The target is the toxin-antitoxin biofilm protein TabA from Vibrio.

Target sequence: MYIGNVNELSFTQVLHPKIREIFSTVQACLETSTAEGRYEVEGDNAFFMVVSDHTHPGDERIPECHRQYLDIQWLLEGDESYGVGIETFQNIDDDQFDEKDIAFSRQVKDERYVTLSRGDFIVFYPGQPHRPLVAPHDMPGPIKKVIVKINKDILQ

Starting minibinder sequence: NKKLIKEMRKLLKRMKKLIKKLEKRGFDTKRYKDLEKEFKSKLRYFEKNEDDDDDPFSPPGYSNDHYIFYRRIYSAKALIFYLAEKLKQLEKHQ

Folding the sequences together gives this model.
Amino acid sequence: MYIGNVNELSFTQVLHPKIREIFSTVQACLETSTAEGRYEVEGDNAFFMVVSDHTHPGDERIPECHRQYLDIQWLLEGDESYGVGIETFQNIDDDQFDEKDIAFSRQVKDERYVTLSRGDFIVFYPGQPHRPLVAPHDMPGPIKKVIVKINKDILQ
Amino acid sequence: NKKLIKEMRKLLKRMKKLIKKLEKRGFDTKRYKDLEKEFKSKLRYFEKNEDDDDDPFSPPGYSNDHYIFYRRIYSAKALIFYLAEKLKQLEKHQ
Repeated sequence: MYIGNVNELSFTQVLHPKIREIFSTVQACLETSTAEGRYEVEGDNAFFMVVSDHTHPGDERIPECHRQYLDIQWLLEGDESYGVGIETFQNIDDDQFDEKDIAFSRQVKDERYVTLSRGDFIVFYPGQPHRPLVAPHDMPGPIKKVIVKINKDILQ
Repeated sequence: NKKLIKEMRKLLKRMKKLIKKLEKRGFDTKRYKDLEKEFKSKLRYFEKNEDDDDDPFSPPGYSNDHYIFYRRIYSAKALIFYLAEKLKQLEKHQ
């Protein structure tokens, strides 16, 4: 997991060069428009989505993880909290890895919360549990964010 | 696309049943009725525009709405899970 802000990119030097390159491309694409949709950077190996959604109390959200793709979630508007796990799921309640690259579990071992504001981004590694769209302070609200998907195979 | 529409329809039916059961037990369901309406609205939009991914006038790199709708299905599943667990809790304390 990596947490940063788009106005302070000097710390990203520790990230894989391909992650930095793709995220820089995404940032450049969005300088002219933040229209909702899916956009390709490198075919199915790297793409991003611009989405509008709402946050919910954490107990209304279910944790998820991905097997193949790394996630970058970049907050454009509003505030969003994420439950985060350092270890993989101990049990999976719904396994759709083969079909949709996603699995769900009710429990995250030693779950920790982080809150993102406008300009903040978080990188979730493949296999890392995360509970998205949690309302900070249990106060539901609107958000707009970018979800970048990077196939781990192009990262080595 | 037709599989995603069918799946969301099933989820909405289950969501409606859970909301009714919770309401009968005195649980405040106003917020969840509003969320159900929102999911229905997203489904209707998706149903009307399911052929947009074949539109030759879509901008290069433009994703069709099925990827966004795919994310909505997981939000609906999360809510259904929460409502089902809440109902179990209320049934235990009778």

All structures and binding outcomes here are predictions from modelled interfaces, not measurements.

## Mutant 1: positions 32, 77 and 81

The starting binder served as the first template, the best design so far, and received Tyr32→Leu + Lys77→Arg + Phe81→Leu. Tyr32, in its second helix, had hydrogen-bonded to the target's Glu60. In its third helix, Lys77 had formed a salt bridge with target Asp94, and Phe81 had rested against target Arg106.

On a quick pass, the edits seemed to hurt predicted binding badly. No reliable placement on the target emerged. Leucine can neither supply tyrosine's hydrogen bond nor offer arginine a flat ring, but no single edit could be blamed.

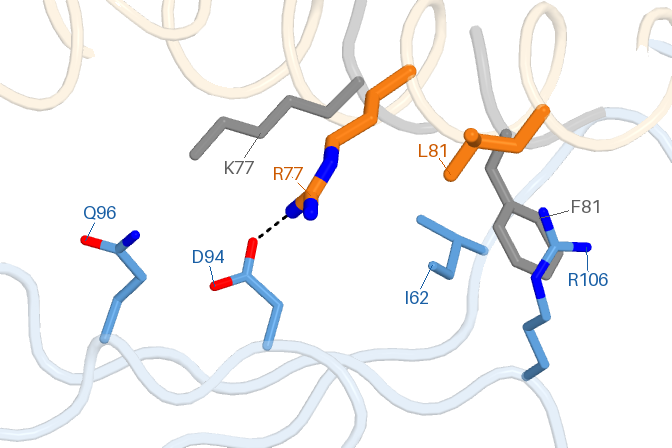
Lys77→Arg + Phe81→Leu near target Ile62, Asp94, Gln96 and Arg106, with old side chains in gray, new ones in orange and target residues in blue. In every panel, a dashed line is a polar contact in that particular model; a bond that most other predictions lack is treated as absent in the text.

## Mutant 2: position 74

Tyr74→Gln replaced a third-helix residue that had lain against the target's Phe104.

This mutant was expected to bind far more avidly and became the template. Gln74 still touched Phe104, and the binder's Asn64 gained contact with target Gly37. A slimmer, flexible side chain may have let the helix settle better, though the contacts hardly explained so large a gain.

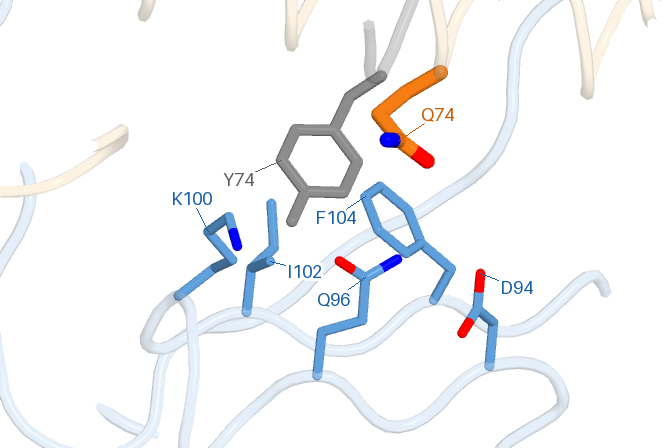
Tyr74→Gln beside target Asp94, Gln96, Lys100, Ile102 and Phe104.

## Mutant 3: positions 32, 57 and 82

Next came Tyr32→Arg + Phe57→Val + Tyr82→Lys. Tyr32 had donated its hydrogen bond to target Glu60, Phe57 in a binder loop had grazed target Arg38, and Tyr82 had covered target Asp59 and Glu60.

The edits made the binder far worse in prediction, and the template stayed. The complex could not be modelled with confidence. Positive charges might seem natural partners for this acidic patch, but the tyrosines' shape may have mattered more. The loop edit could also have contributed.

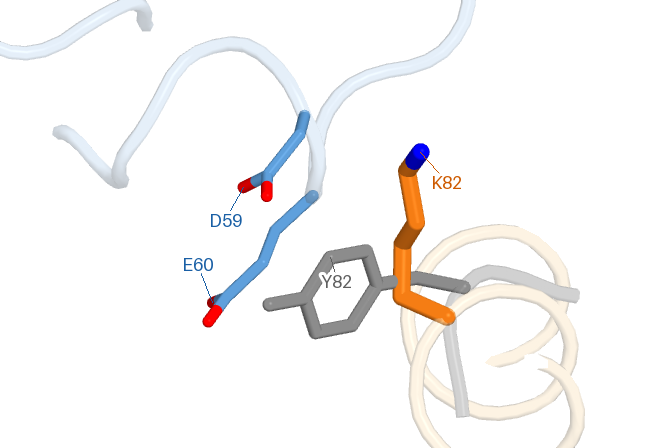
Tyr82→Lys beside target Asp59 and Glu60.

## Mutant 4: positions 31, 38 and 74

This mutant combined Arg31→Val + Glu38→Thr + Gln74→Ile. In the second helix, Arg31 had made a hydrogen bond to target His56 and a salt bridge to target Glu60, while Glu38 had only brushed target His54. Gln74 had touched target Phe104.

Predicted binding went down sharply, and the edits were dropped. No trustworthy binding arrangement was found. Valine cannot reproduce arginine's polar contacts, and all the new residues branch close to the backbone, which may have strained the helices.

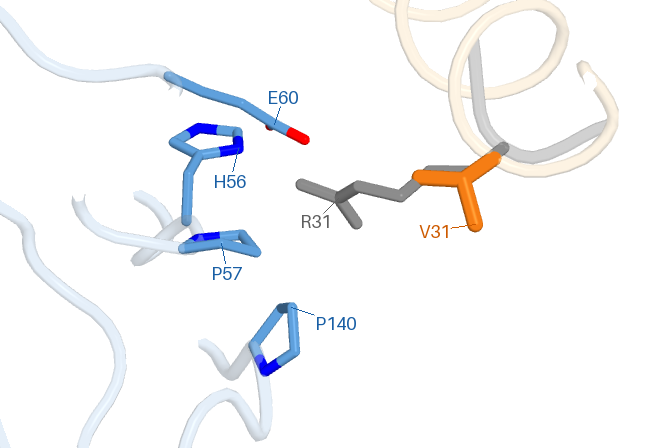
Arg31→Val near target His56, Pro57, Glu60 and Pro140, with the mutant laid onto the earlier design's pose.

## Mutant 5: position 71

Arg71→Lys altered a third-helix residue that had formed a salt bridge with target Glu64, close to the like charge of target Arg61.

With this edit, modelled binding fell steeply, so arginine stayed. Lys71 kept the salt bridge, but the binder shifted, bringing its Arg31 against target Pro140. Charge alone was apparently not enough. Arginine's longer reach and broad, hydrogen-bonding tip may have held the helix in position.

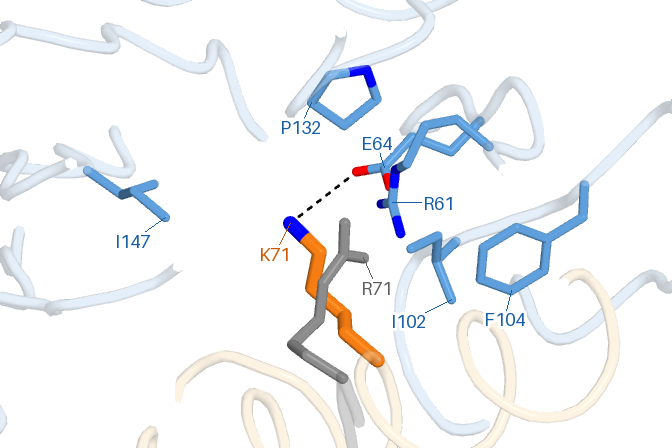
Arg71→Lys among target Arg61, Glu64, Ile102, Phe104, Pro132 and Ile147.

## Mutant 6: positions 64, 67 and 81

Asn64→Asp + Tyr67→Val + Phe81→Leu all fell in the third helix. The old residues had touched the target's Gly37, Met49 and Arg106, respectively.

The combination appeared to hurt predicted binding and was set aside. Asp64 found no lasting partner, Val67 met target Arg38 and Met49, and Leu81 merely skimmed target Ile62. The binder moved, and its Arg31 lost the hydrogen bond to target His56. Trading rings for smaller side chains probably loosened the fit, although the new negative charge may have shared the blame.

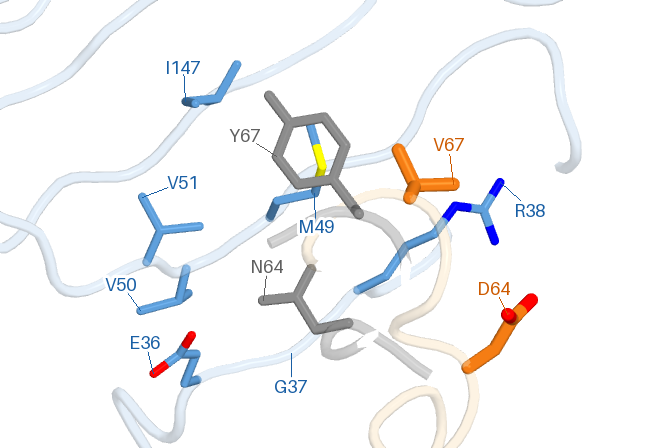
Tyr67→Val + Asn64→Asp near target Glu36, Gly37, Arg38, Met49, Val50, Val51 and Ile147.

## Mutant 7: position 78

Ala78→Gln lengthened a third-helix side chain that had nestled against Arg61 and Ile62 in a target loop.

The mutant was expected to bind about as well as the template, which was kept. Gln78 hydrogen-bonded to Arg61 and to the backbone of Ile62. However, the binder shifted, its Ser75 lost a hydrogen bond to Arg61, and its Leu79 left target Glu60. The new bonds seem only to have replaced what was given up.

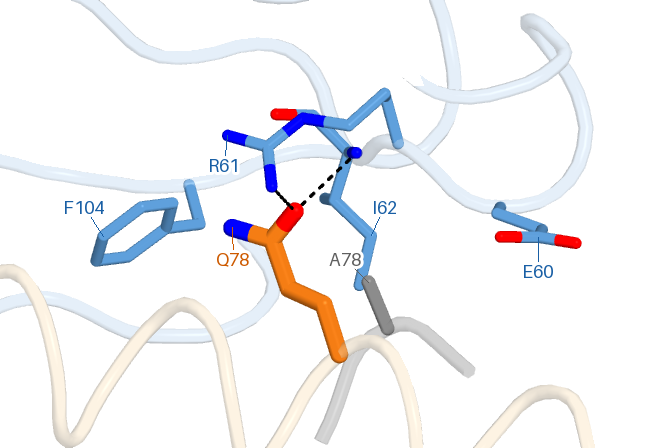
Ala78→Gln beside target Glu60, Arg61, Ile62 and Phe104.

## Mutant 8: position 78

Ala78→Lys changed the same alanine, which had sat against target Arg61 and Ile62.

This edit made the modelled binder much worse and was discarded. Lys78 lay near the positive Arg61, and as the binder moved, its Tyr70 lost a hydrogen bond to target Gln96. Since glutamine had been tolerated here, charge repulsion was a likelier cause than size alone.

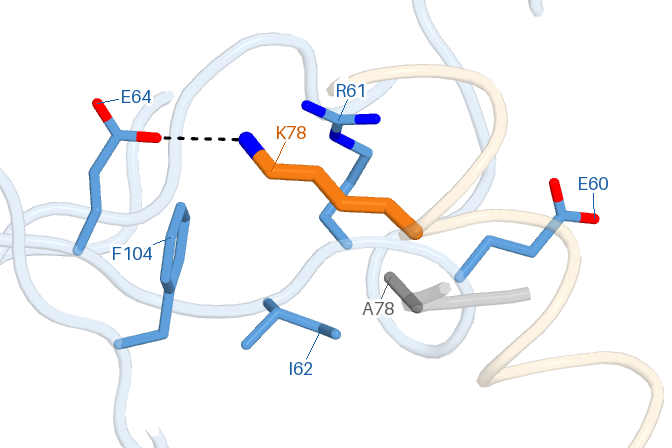
Ala78→Lys near target Glu60, Arg61, Ile62, Glu64 and Phe104.

## Mutant 9: position 79

Leu79→Lys replaced a third-helix residue that had leaned on the target's Glu60.

Computed binding dropped heavily, and leucine was retained. The model gave no dependable complex, so no new salt bridge could be established. Leucine may have supplied nonpolar packing, against the target or within the binder, that a charged side chain could not.

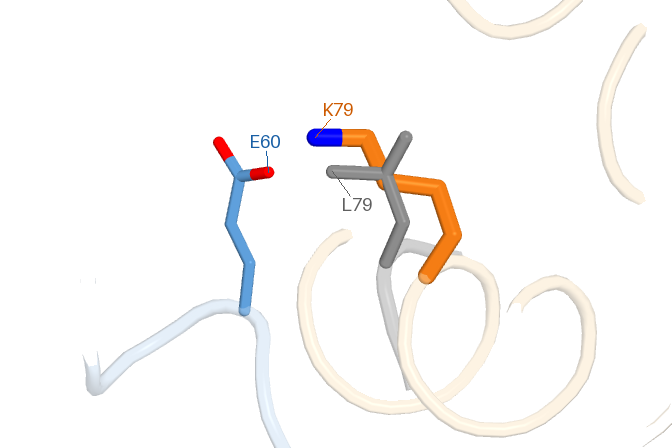
Leu79→Lys beside target Glu60.

## Mutant 10: position 72

Arg72→His changed a third-helix residue that had hydrogen-bonded to the backbone of target Ser52 and formed a salt bridge with target Asp53.

Making this edit lowered predicted binding greatly, leaving the template unchanged. His72 held no stable contact, and the binder's Ile68 came away from target Val51. Histidine, shorter and mostly uncharged, probably could not grip this acidic strand.

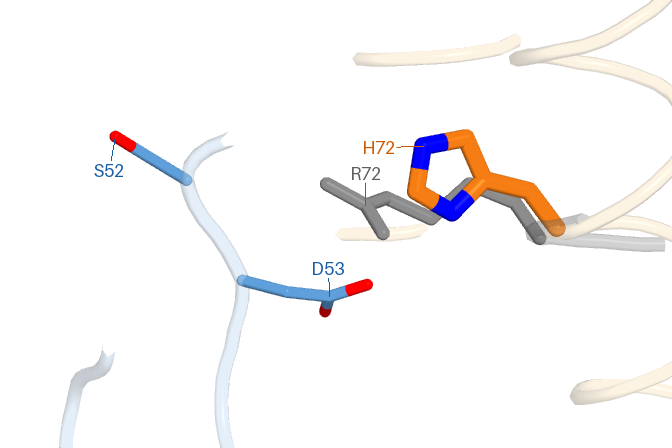
Arg72→His near target Ser52 and Asp53.

## Mutant 11: position 68

Ile68→Gly removed a third-helix side chain that had rested on Val51 in a target strand.

The edit looked very damaging to predicted binding and was not kept. Gly68 had no persistent partner. The binder slid, its loop meeting target Asp44, Glu99 and Asp101, while its Asn64, Tyr67 and Tyr70 lost their interactions with target Gly37, Met49 and Gln96. Isoleucine had likely been a hydrophobic anchor, and glycine may also have weakened the helix.

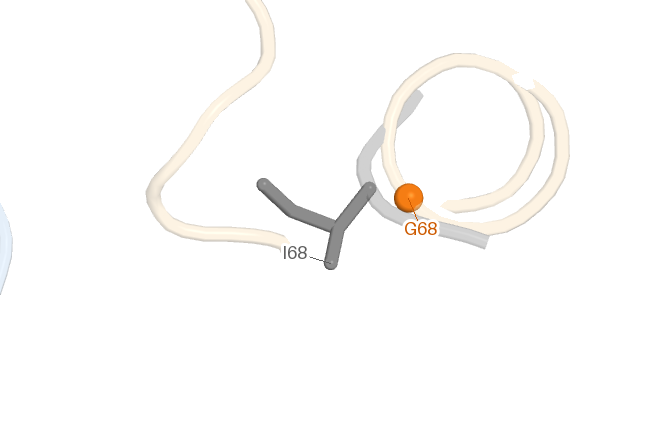
Ile68→Gly, with the old binder laid onto the new pose and no target residue close enough to be drawn.

## Mutant 12: positions 64, 75 and 78

Asn64→Phe + Ser75→Thr + Ala78→Gly were made together in the third helix. Asn64 had touched target Gly37, Ser75 had hydrogen-bonded to target Arg61, and Ala78 had abutted target Arg61 and Ile62.

This mutant was expected to bind more avidly and became the template, with all its edits carried forward. Phe64 spread across target Glu36, Gly37, Arg38 and Val51. Thr75 kept the Arg61 bond and also touched target His56, while Gly78 lay lightly against target Asp59, Glu60 and Ile62. A ring can cover the exposed surface beside a glycine, and threonine adds a methyl group while keeping the hydroxyl. Either may have helped, but no edit was tested alone.

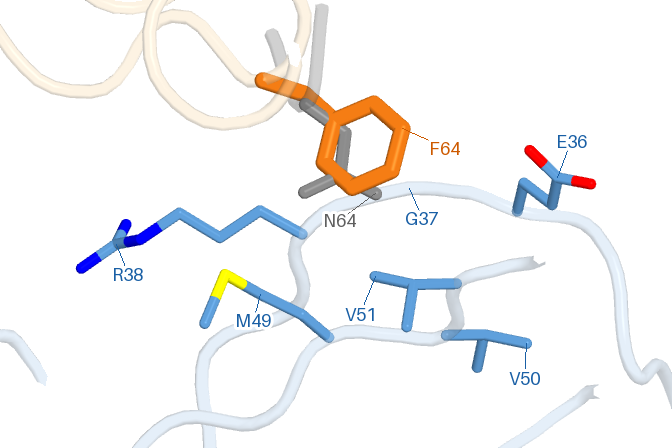
Asn64→Phe near target Glu36, Gly37, Arg38, Met49, Val50 and Val51.

## Mutant 13: positions 31, 67 and 71

The template next received Arg31→Tyr + Tyr67→Ile + Arg71→Tyr. Arg31 had bonded to target His56 and Glu60, Tyr67 had lain against target Met49, and Arg71 had paired with target Glu64.

The edits made predicted binding far worse and were rejected. Tyr31 touched target Pro57 and Pro140, Ile67 kept Met49, and Tyr71 met target Ile102, while the binder's Leu35 lost His56. Nonpolar contacts probably failed to repay the arginines' lost polar bonds, though the edits' separate effects were unknown.

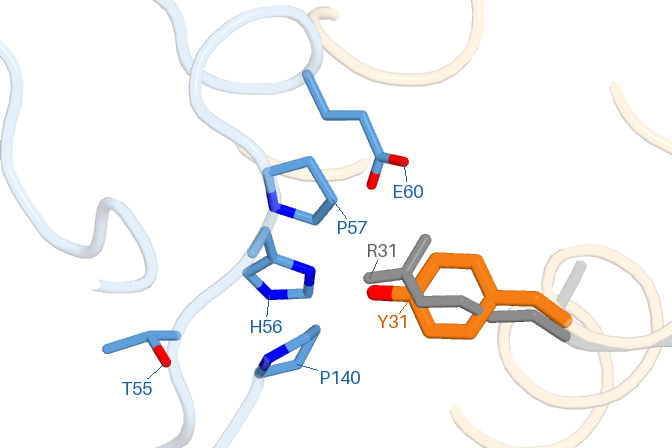
Arg31→Tyr near target Thr55, His56, Pro57, Glu60 and Pro140.

## Mutant 14: position 62

Tyr62→Phe took the hydroxyl from a binder loop residue that had made only glancing contact with target Arg38.

Modelled binding stayed about level, as did the choice of template. Phe62 settled against target Phe47. This position seemed peripheral, with either ring serving equally well.

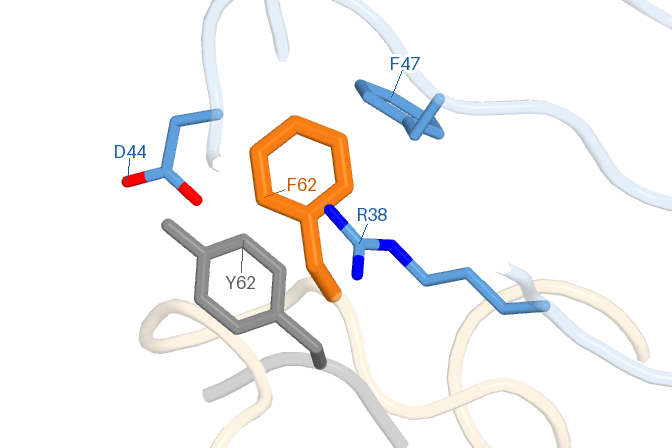
Tyr62→Phe near target Arg38, Asp44 and Phe47.

## Mutant 15: position 70

Tyr70→Phe altered a third-helix residue that had hydrogen-bonded to target Gln96 and lain against target Gln96, Lys100 and Ile102.

With this edit, predicted binding was essentially unchanged, and tyrosine stayed. Phe70 lost the hydrogen bond but kept those neighbours and reached target Phe104. The ring apparently mattered more than its hydroxyl.

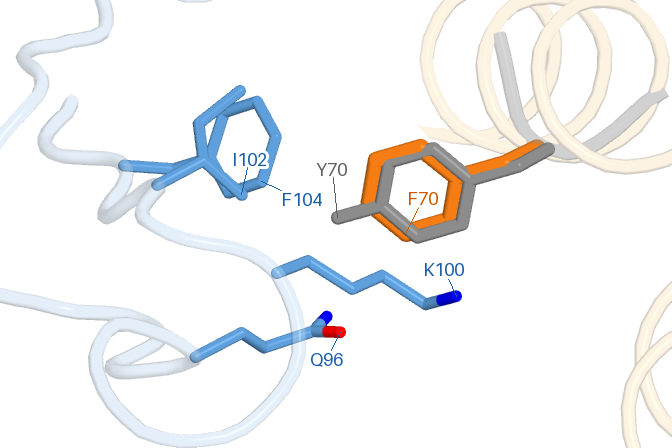
Tyr70→Phe among target Gln96, Lys100, Ile102 and Phe104.

## The final design and what TabA favors

The best design was mutant 12, carrying Asn64→Phe + Tyr74→Gln + Ser75→Thr + Ala78→Gly. Its interface was modelled with confidence, and it was predicted to bind far better than the starting binder.

Final sequence: NKKLIKEMRKLLKRMKKLIKKLEKRGFDTKRYKDLEKEFKSKLRYFEKNEDDDDDPFSPPGYSFDHYIFYRRIQTAKGLIFYLAEKLKQLEKHQ

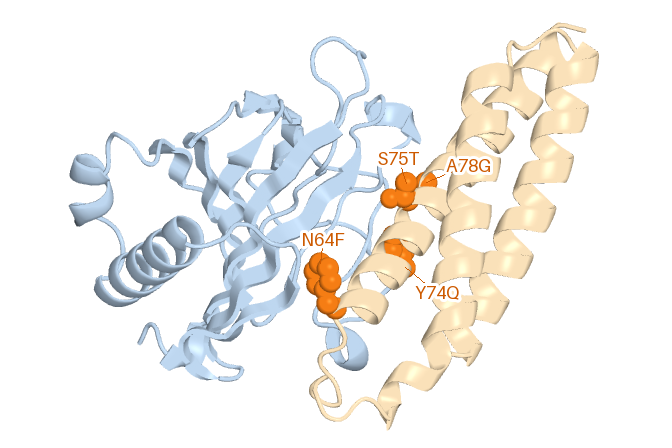
The whole final complex, with the target in pale blue, the binder in pale orange and side chains that differ from the start as orange spheres.

The predictions favored an interface carried by the binder's third helix. Single edits supported arginine at 71 and 72, facing target Glu64 and Asp53, and nonpolar side chains at 68 and 79, against target Val51 and Glu60. They strongly favored glutamine over tyrosine at 74, beside target Phe104, while either tyrosine or phenylalanine served at 70.

Evidence from combined edits was less certain. It favored Phe64 over the target's Gly37, together with Thr75 and Gly78 by the target's Arg61 loop. It also argued for keeping Arg31 and Tyr32 in the second helix, facing target Glu60, the rings at 67, 81 and 82, and Lys77 opposite target Asp94.

The predictions disfavored positive charge at 78 near target Arg61, shorter substitutes for the interface arginines, and loss of the side chain at 68. Replacing a packing residue with lysine was also disfavored at 79, even beside an acidic target residue.